# Side-chain swaps in a nanobody against ribosomal protein mL53

The nanobody covers a surface of mL53, a large ribosomal subunit protein from Saccharomycetales, where helices lie beside strands and loops. The patch mixes hydrophobic side chains with arginines and exposed backbone. Every structure and every effect on binding here comes from computation, not measurement.

Target sequence: MITKYFTSAIVRMPPAGHAAKLARVFLAQIPPRQRTDIDVQFKLLNPTETAVPEIKVKFKDGTLLDVDPLTTSTREMVETFDRHSRKLQVEDALKE

Starting nanobody: EVQLVESGGGLVQAGGSLRLSCVASGIITDDNMMAWYRQPPGNERDWVATIFLDWTIYADSVKGRFTVSRDNAKNTLYLQMNSLEPEDTATYYCWDLNLQIWGQGTLVTVSS

Computed backbone of the complex, before any changes:
């Protein structure tokens, strides 16, 4: 996962199930060097809580993207964020 | 199979401190996402704190008063609870997301 262009991430995760595992994988893919550069806010929901799980990323260009943690696979999540990161990476290269 | 065993609960006066321990019977590492939850009498189980990799995060109600930590060499998760209030009275549970297991709980009673 390309995290260079993230400015913040919001993660709201249940304690168990697919959304919990996806959120853990998302957080683990942020390199140690970037864990202080990216404003990462995550919390665990209560076991019986009906609040909707969330993974949302803000990019350096101000773009907000999210995935539905209940239905999105790891591959789909990474592709969603990488697509925008690659766009910004190309734009940076064109700046010289 | 791996089990989690909480200890260190008891009766304490408001303003006091307690340190809870959660000992795993197997190996835990920083890749384990572990959390403390608490269940007040007659209420649902509420999230308290989480430790994962180099992150520690807290519920707003305990921020600044509670500290989660772990010693992977001892397979132990800790919760340091300071400035305890009667509202902190609950059974405290250890949770490991990777193993998908709960401990049995340890009762904390805070008297005014």
């Amino acid at each position: 996962m390309i995290t260079k262009y993230f400015t913040s991430a919001i993660v709201r995760m249940p304690p168990a199930g697919h959304a919990a595992k996806l959120a853990r994988v998302f957080l683990a893919q942020i390199p140690p060097r970037q864990r202080t550069d990216i404003d990462v806010q995550f919390k665990l929901l209560n076991p019986t809580e009906t609040a909707v799980p969330e993974i949302k990323v803000k990019f350096k260009d101000g773009t907000l993207l999210d995935v539905d943690p209940l239905t999105t696979s790891t591959r789909e999540m990474v592709e969603t964020f990488d697509r925008h990161s690659r766009k910004l990476q190309v734009e940076d290269a064109l700046k010289e | 199979e791996v089990q989690l065993v909480e200890s260190g609960g008891g009766l304490v006066q408001a303003g006091g401190s307690l340190r809870l321990s959660c000992v795993a019977s197997g190996i835990i590492t920083d890749d384990n996402m572990m959390a403390w939850y608490r269940q007040p009498p007659g209420n649902e189980r509420d999230w308290v704190a989480t430790i994962f990799l180099d992150w520690t995060i807290y519920a707003d109600s305990v921020k600044g008063r509670f500290t989660v930590s772990r010693d992977n060499a001892k397979n132990t998760l800790y919760l340091q609870m300071n400035s305890l209030e009667p509202e902190d009275t609950a059974t405290y549970y250890c949770w490991d997301l990777n193993l998908q297991i709960w401990g049995q709980g340890t009762l904390v009673t805070v008297s005014s």

Numbering runs sequentially along each chain, without an antibody scheme. Swaps are always in the binder, and each variant is built on and compared with the current lead, initially the starting design.

## 1. D31E and Q100M

Binder Asp31 in CDR1 grazes target Arg24, and Gln100 in CDR3 rests on target Ala16. The pair of swaps appears to compromise predicted binding. Glu31 finds no lasting partner and Met100 only brushes Ala16, although binder Leu97 gains contact with target Met13. Looser contact at position 100 may contribute, but the two effects cannot be separated.

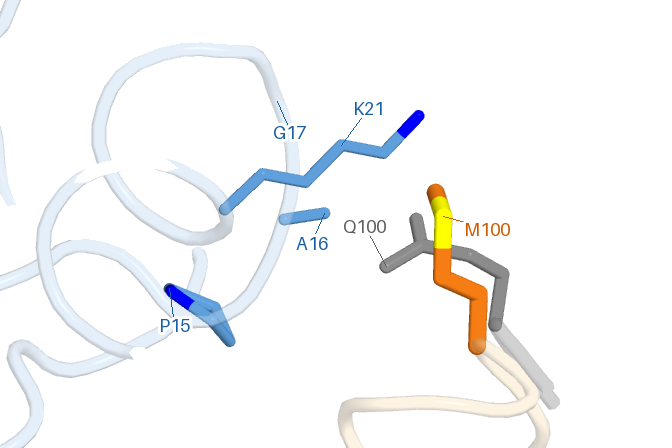
Q100M near target Pro15, Ala16, Gly17 and Lys21, with the old side chain gray, the new one orange and target residues blue. Dashes in these pictures mark polar contacts in a single prediction; the text follows the consensus of the predictions, so the two can differ.

## 2. W55E

Binder Trp55 in CDR2 lies against target Leu27, Ile30, Arg35, Val40 and Phe42. In this variant, predicted recognition is far poorer than in the current lead. The model cannot place the binder reliably. A charged carboxylate probably suits this largely hydrophobic pocket badly, despite the nearby arginine.

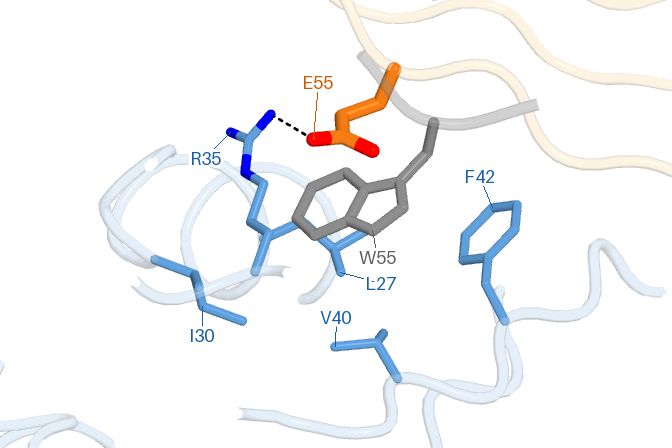
W55E among target Leu27, Ile30, Arg35, Val40 and Phe42.

## 3. F52E and W55V

Binder Phe52 in CDR2 covers target Arg24, Leu27 and Ala28, beside Trp55's pocket. The computed verdict is greatly reduced binding. Again no dependable binding arrangement emerges. Removing both rings probably strips away too much hydrophobic surface, though neither swap can be blamed individually.

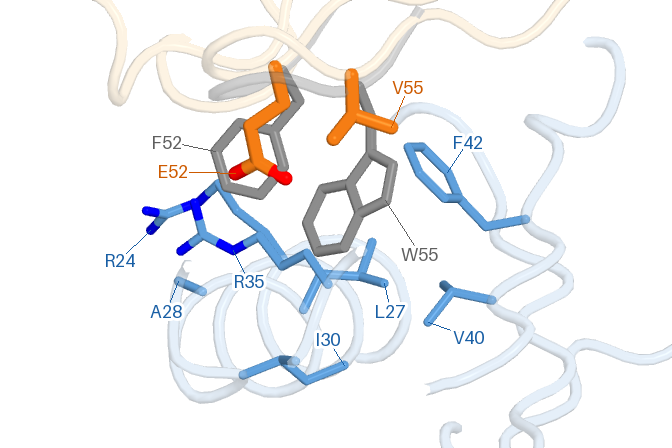
F52E and W55V, superimposed on the earlier design's pose, near target Arg24, Leu27, Ala28, Arg35 and Phe42.

## 4. L97V and Q100E

Binder Leu97 in CDR3 lightly touches target Met13, Pro14, Pro15, Ala20 and Arg24, while Gln100 rests on Ala16. Together the swaps appear to boost predicted binding, and both enter the current lead.

Val97 still makes only light contacts. Glu100 keeps Ala16 and adds a hydrogen bond to the backbone of target Gly17, while binder Asn98 gains one to Arg24. A carboxylate accepts backbone hydrogen bonds well, which plausibly helps, but this variant does not isolate either swap.

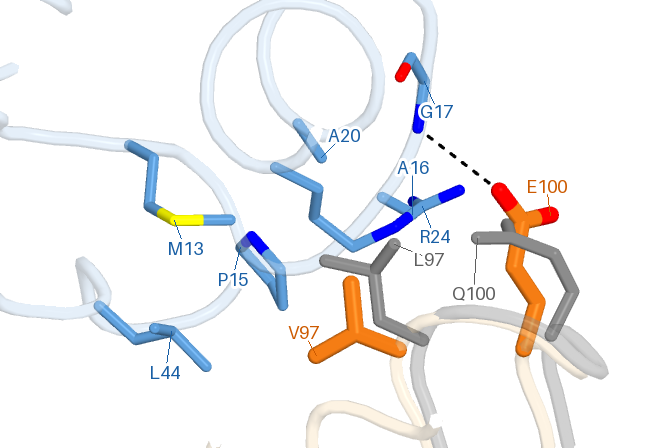
L97V and Q100E near target Met13, Pro15, Ala16, Gly17 and Arg24.

## 5. V97D

Binder Val97 skims target Met13, Pro15, Ala20, Arg24 and Leu44. With aspartate there, modelled recognition is much poorer than in the current lead. Asp97 forms a salt bridge with Arg24, while binder Arg45 loses contact with target Pro47. Shedding water from a charge in these partly nonpolar surroundings may cost more than the bridge repays.

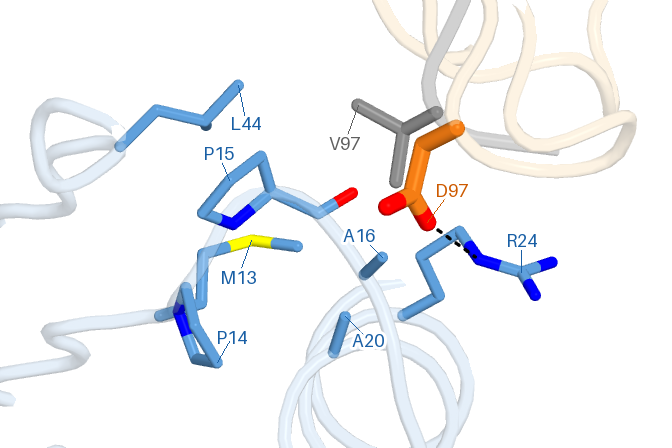
V97D near target Met13, Pro15, Ala20, Arg24 and Leu44.

## 6. I57F and V97D

Binder Ile57 in CDR2 touches only target Phe42, and Val97 sits loosely near Met13 and Arg24. The predicted verdict is essentially unchanged binding, so the current lead stands.

Phe57 spans target Leu27, Val40 and Phe42, and Asp97 both leans on Arg24 and pairs with its charge. Since V97D alone fares so badly, the added ring seems to offset it.

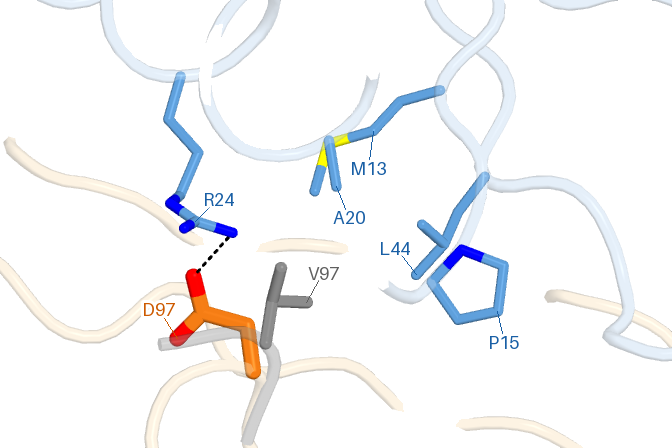
V97D in this double variant, near target Met13, Pro15, Ala20, Arg24 and Leu44.

## 7. E100M

Binder Glu100 contacts target Ala16 and hydrogen-bonds to the Gly17 backbone. The swap appears to weaken predicted binding. Met100 holds no persistent contact, and several framework and CDR2 contacts shift. Methionine cannot replace the carboxylate's hydrogen bond, which suggests that this loop prefers a polar partner, consistent with variant 1.

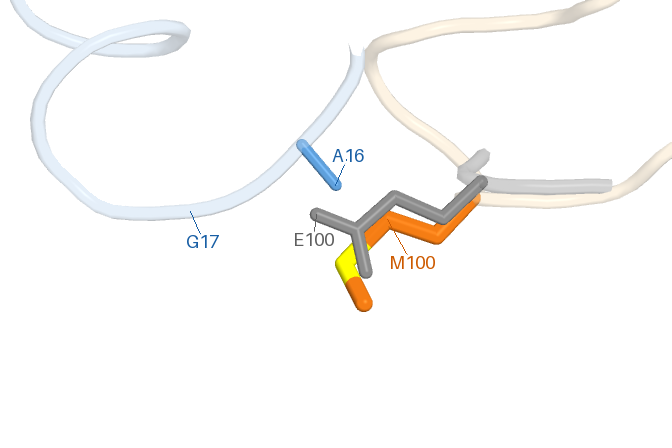
E100M beside target Ala16 and Gly17.

## 8. F52L and V97S

In the current lead, binder Phe52 covers target Arg24 and Leu27, and Val97 makes its glancing contacts around Met13 and Arg24. Predicted recognition of the target is far poorer in this variant.

Leu52 keeps both partners and Ser97 hydrogen-bonds to Arg24, but binder Arg45, Thr50 and Trp55 lose their respective contacts with target Pro47, Leu44 and Phe42. A polar residue at 97 may again be costly, or leucine may fill the ring's space poorly.

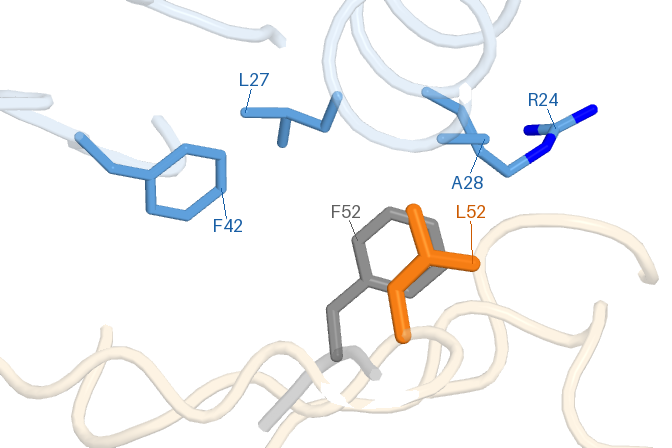
F52L near target Arg24, Leu27, Ala28 and Phe42.

## 9. W55F and V97D

Binder Trp55 fills the pocket around target Leu27 and Ile30, while Val97 brushes the Met13 and Arg24 patch. The modelled verdict is sharply reduced binding. The binder has no trustworthy placement, so new contacts cannot be read. V97D is already damaging alone, so this says little about phenylalanine at 55.

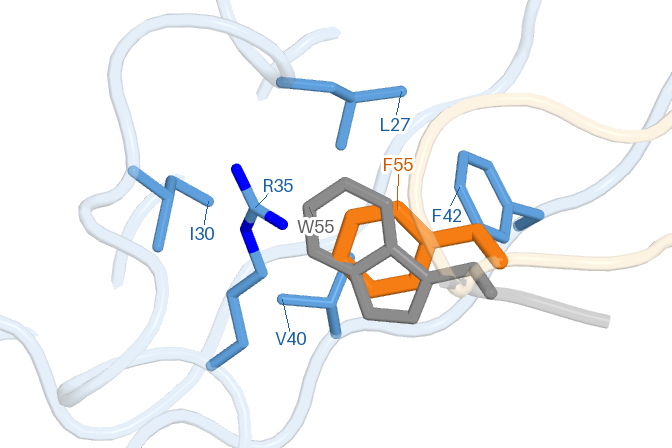
W55F among target Leu27, Ile30, Arg35, Val40 and Phe42.

## 10. I57F

Binder Ile57 has target Phe42 as its only partner. On its own, I57F appears to strengthen predicted binding, and it joins the current lead.

Phe57 reaches target Leu27 and Val40 as well as Phe42, probably covering hydrophobic surface between helix and strand that isoleucine leaves open. Binder Trp47 gains contact with Phe42 as Trp55 loses it, but that shift also occurs in variant 7, so the ring's own packing is the likelier explanation.

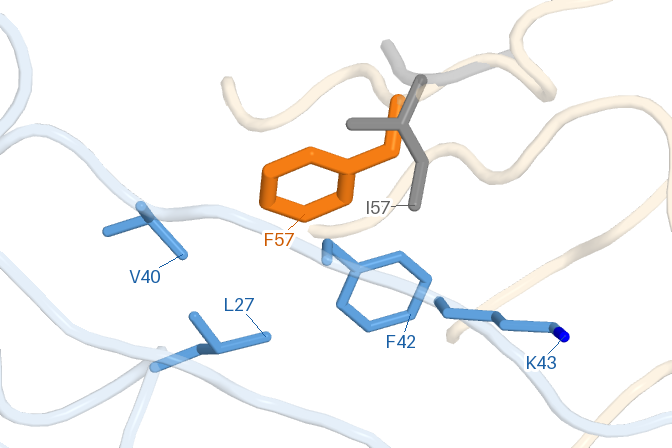
I57F against target Leu27, Val40, Phe42 and Lys43.

## 11. D54Y

Binder Asp54 in CDR2 lies against target Arg35 and forms a salt bridge with it. With tyrosine, computed recognition about equals that of the current lead, which is retained. Tyr54 contacts target Pro32 and Arg35, hydrogen-bonds to the Ile30 backbone, and uses its own backbone to bond with Arg35. These contacts seem to compensate for the lost charge pair.

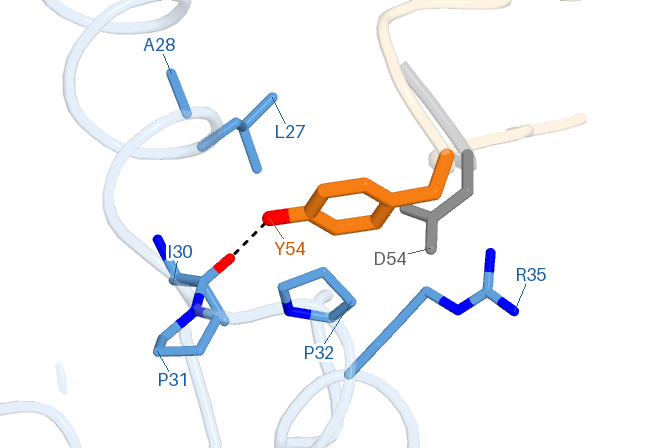
D54Y near target Ile30, Pro31, Pro32 and Arg35.

## 12. L53E

Binder Leu53 in CDR2 rests on target Ala28. The predicted verdict is about the same binding, and the swap is not kept. Glu53 trades that contact for a salt bridge with Arg35, while binder Asn98 loses its hydrogen bond to target Arg24. Arg35 already pairs with binder Asp54, so a second acid may add little.

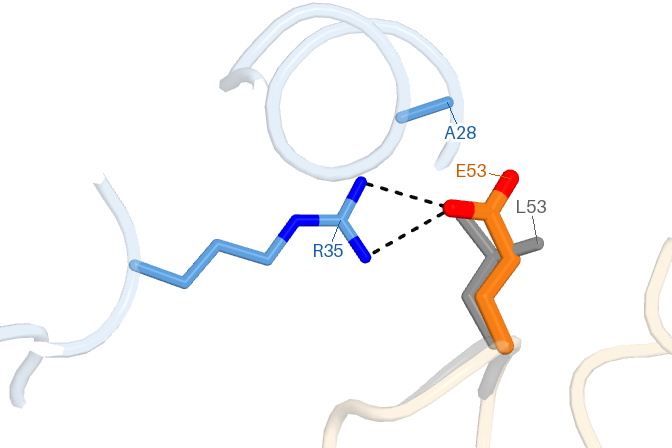
L53E near target Ala28 and Arg35.

## 13. T50L

Binder Thr50 in CDR2 now contacts target Phe42. T50L appears neutral in the prediction, leaving the current lead in place. Leu50 touches the same ring and nothing new, so the extra hydrophobic bulk apparently finds little more to cover.

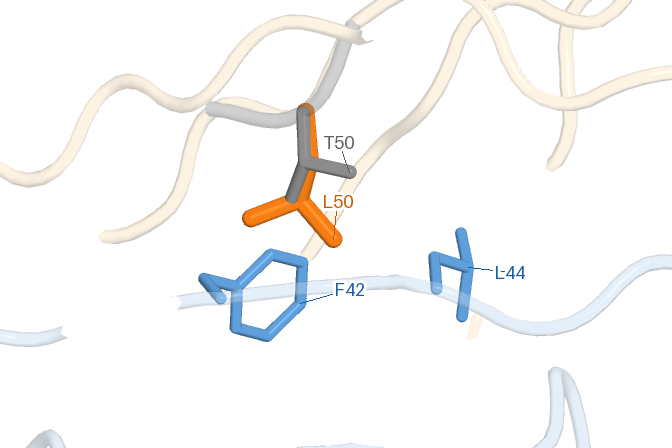
T50L beside target Phe42 and Leu44.

## 14. V97P

In the current lead, binder Val97 sits against target Arg24. In the proline variant, modelled recognition is poorer. Pro97 contacts target Met13 instead, binder Asn98 loses both its packing and its hydrogen bond with Arg24, and Glu100 loses its bond to Gly17. Proline's constrained backbone probably reshapes CDR3 and displaces these neighbors.

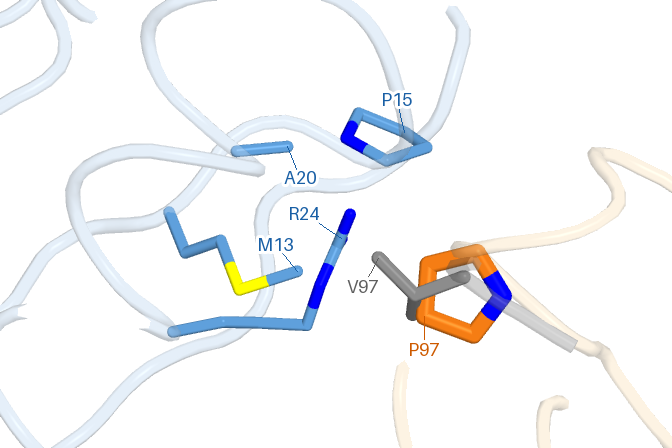
V97P near target Met13, Pro15, Ala20 and Arg24.

## 15. W55Y

Binder Trp55 now hydrogen-bonds to the backbone of target Leu27 and contacts Leu27, Ile30, Arg35 and Val40. The computed verdict is little change in binding, and tryptophan stays.

Tyr55 keeps the backbone bond and the contacts with Leu27 and Arg35, and adds a hydrogen bond to Arg35. That may balance the loss of Ile30 and Val40, and of binder Asp54's packing on Arg35.

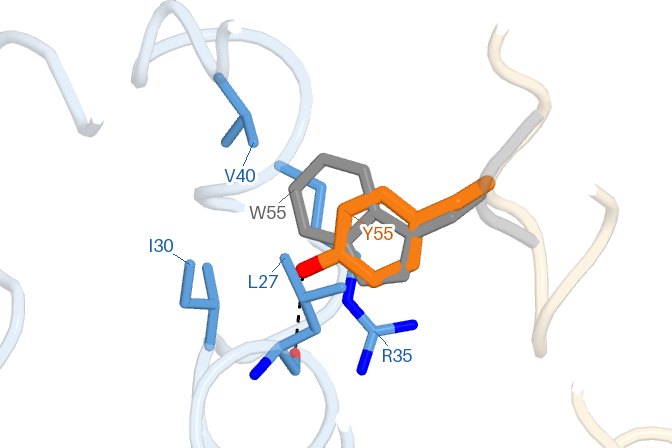
W55Y among target Leu27, Ile30, Arg35 and Val40.

## 16. W55F

Binder Trp55 occupies the same pocket, with its hydrogen bond to target Leu27. W55F appears to leave predicted binding about level and is not adopted.

Phe55 keeps Leu27, Ile30 and Arg35 but gives up Val40 and the hydrogen bond. An aromatic ring thus seems sufficient, at least with binder Phe57 alongside. This also points toward V97D as the main problem in variant 9, although that variant lacks Phe57.

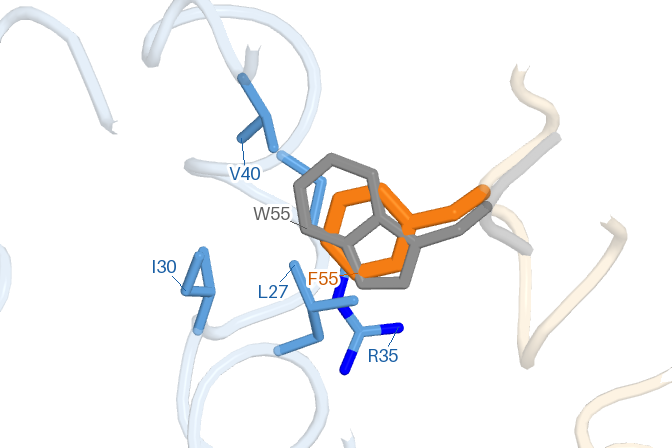
W55F near target Leu27, Ile30, Arg35 and Val40.

## The best design

Variant 10 is the best overall, carrying I57F, L97V and Q100E. Its predicted binding is far better than that of the starting design, and its interface is modelled with confidence.

Final nanobody: EVQLVESGGGLVQAGGSLRLSCVASGIITDDNMMAWYRQPPGNERDWVATIFLDWTFYADSVKGRFTVSRDNAKNTLYLQMNSLEPEDTATYYCWDVNLEIWGQGTLVTVSS

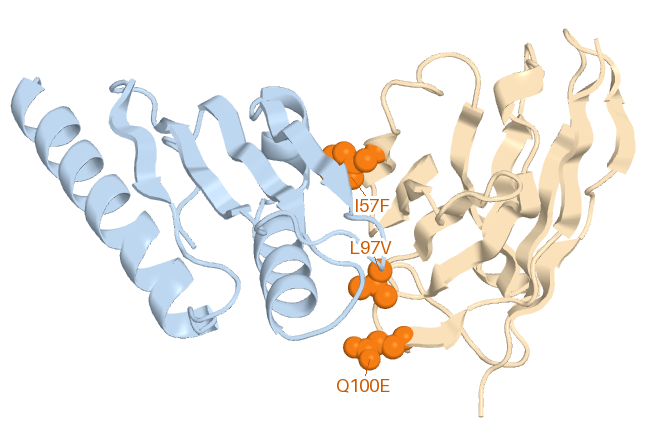
The whole final complex, with the target pale blue, the binder pale orange and the side chains that differ from the start as orange spheres.

## What this target wants

The predictions favor an aromatic CDR2 cluster over target Leu27, Ala28, Ile30, Val40 and Phe42. Phenylalanine at binder position 57 gives the clearest single gain. Position 55 accepts tryptophan, tyrosine or phenylalanine in that setting. Phe52 is worth keeping, though it is only ever replaced alongside another swap. Positions 50, 53 and 54 are more tolerant, with no predicted gain from the alternatives tried.

In CDR3, the predictions favor a small nonpolar valine at 97, Asn98 against target Arg24, and glutamate at 100 to meet the Gly17 backbone. Binder Met33 and Trp95 contact target Met13 and Pro15 respectively, while framework Tyr37, Glu44 through Trp47, and Trp102 cover the target from Phe42 to Thr48. None of these supporting positions is varied here.

The models argue against an acid at 55, removing the rings at 52 and 55 together, aspartate or proline at 97, and methionine at 100. A new salt bridge to a target arginine is not enough by itself: neither the one to Arg24 nor the second one to Arg35 improves predicted binding.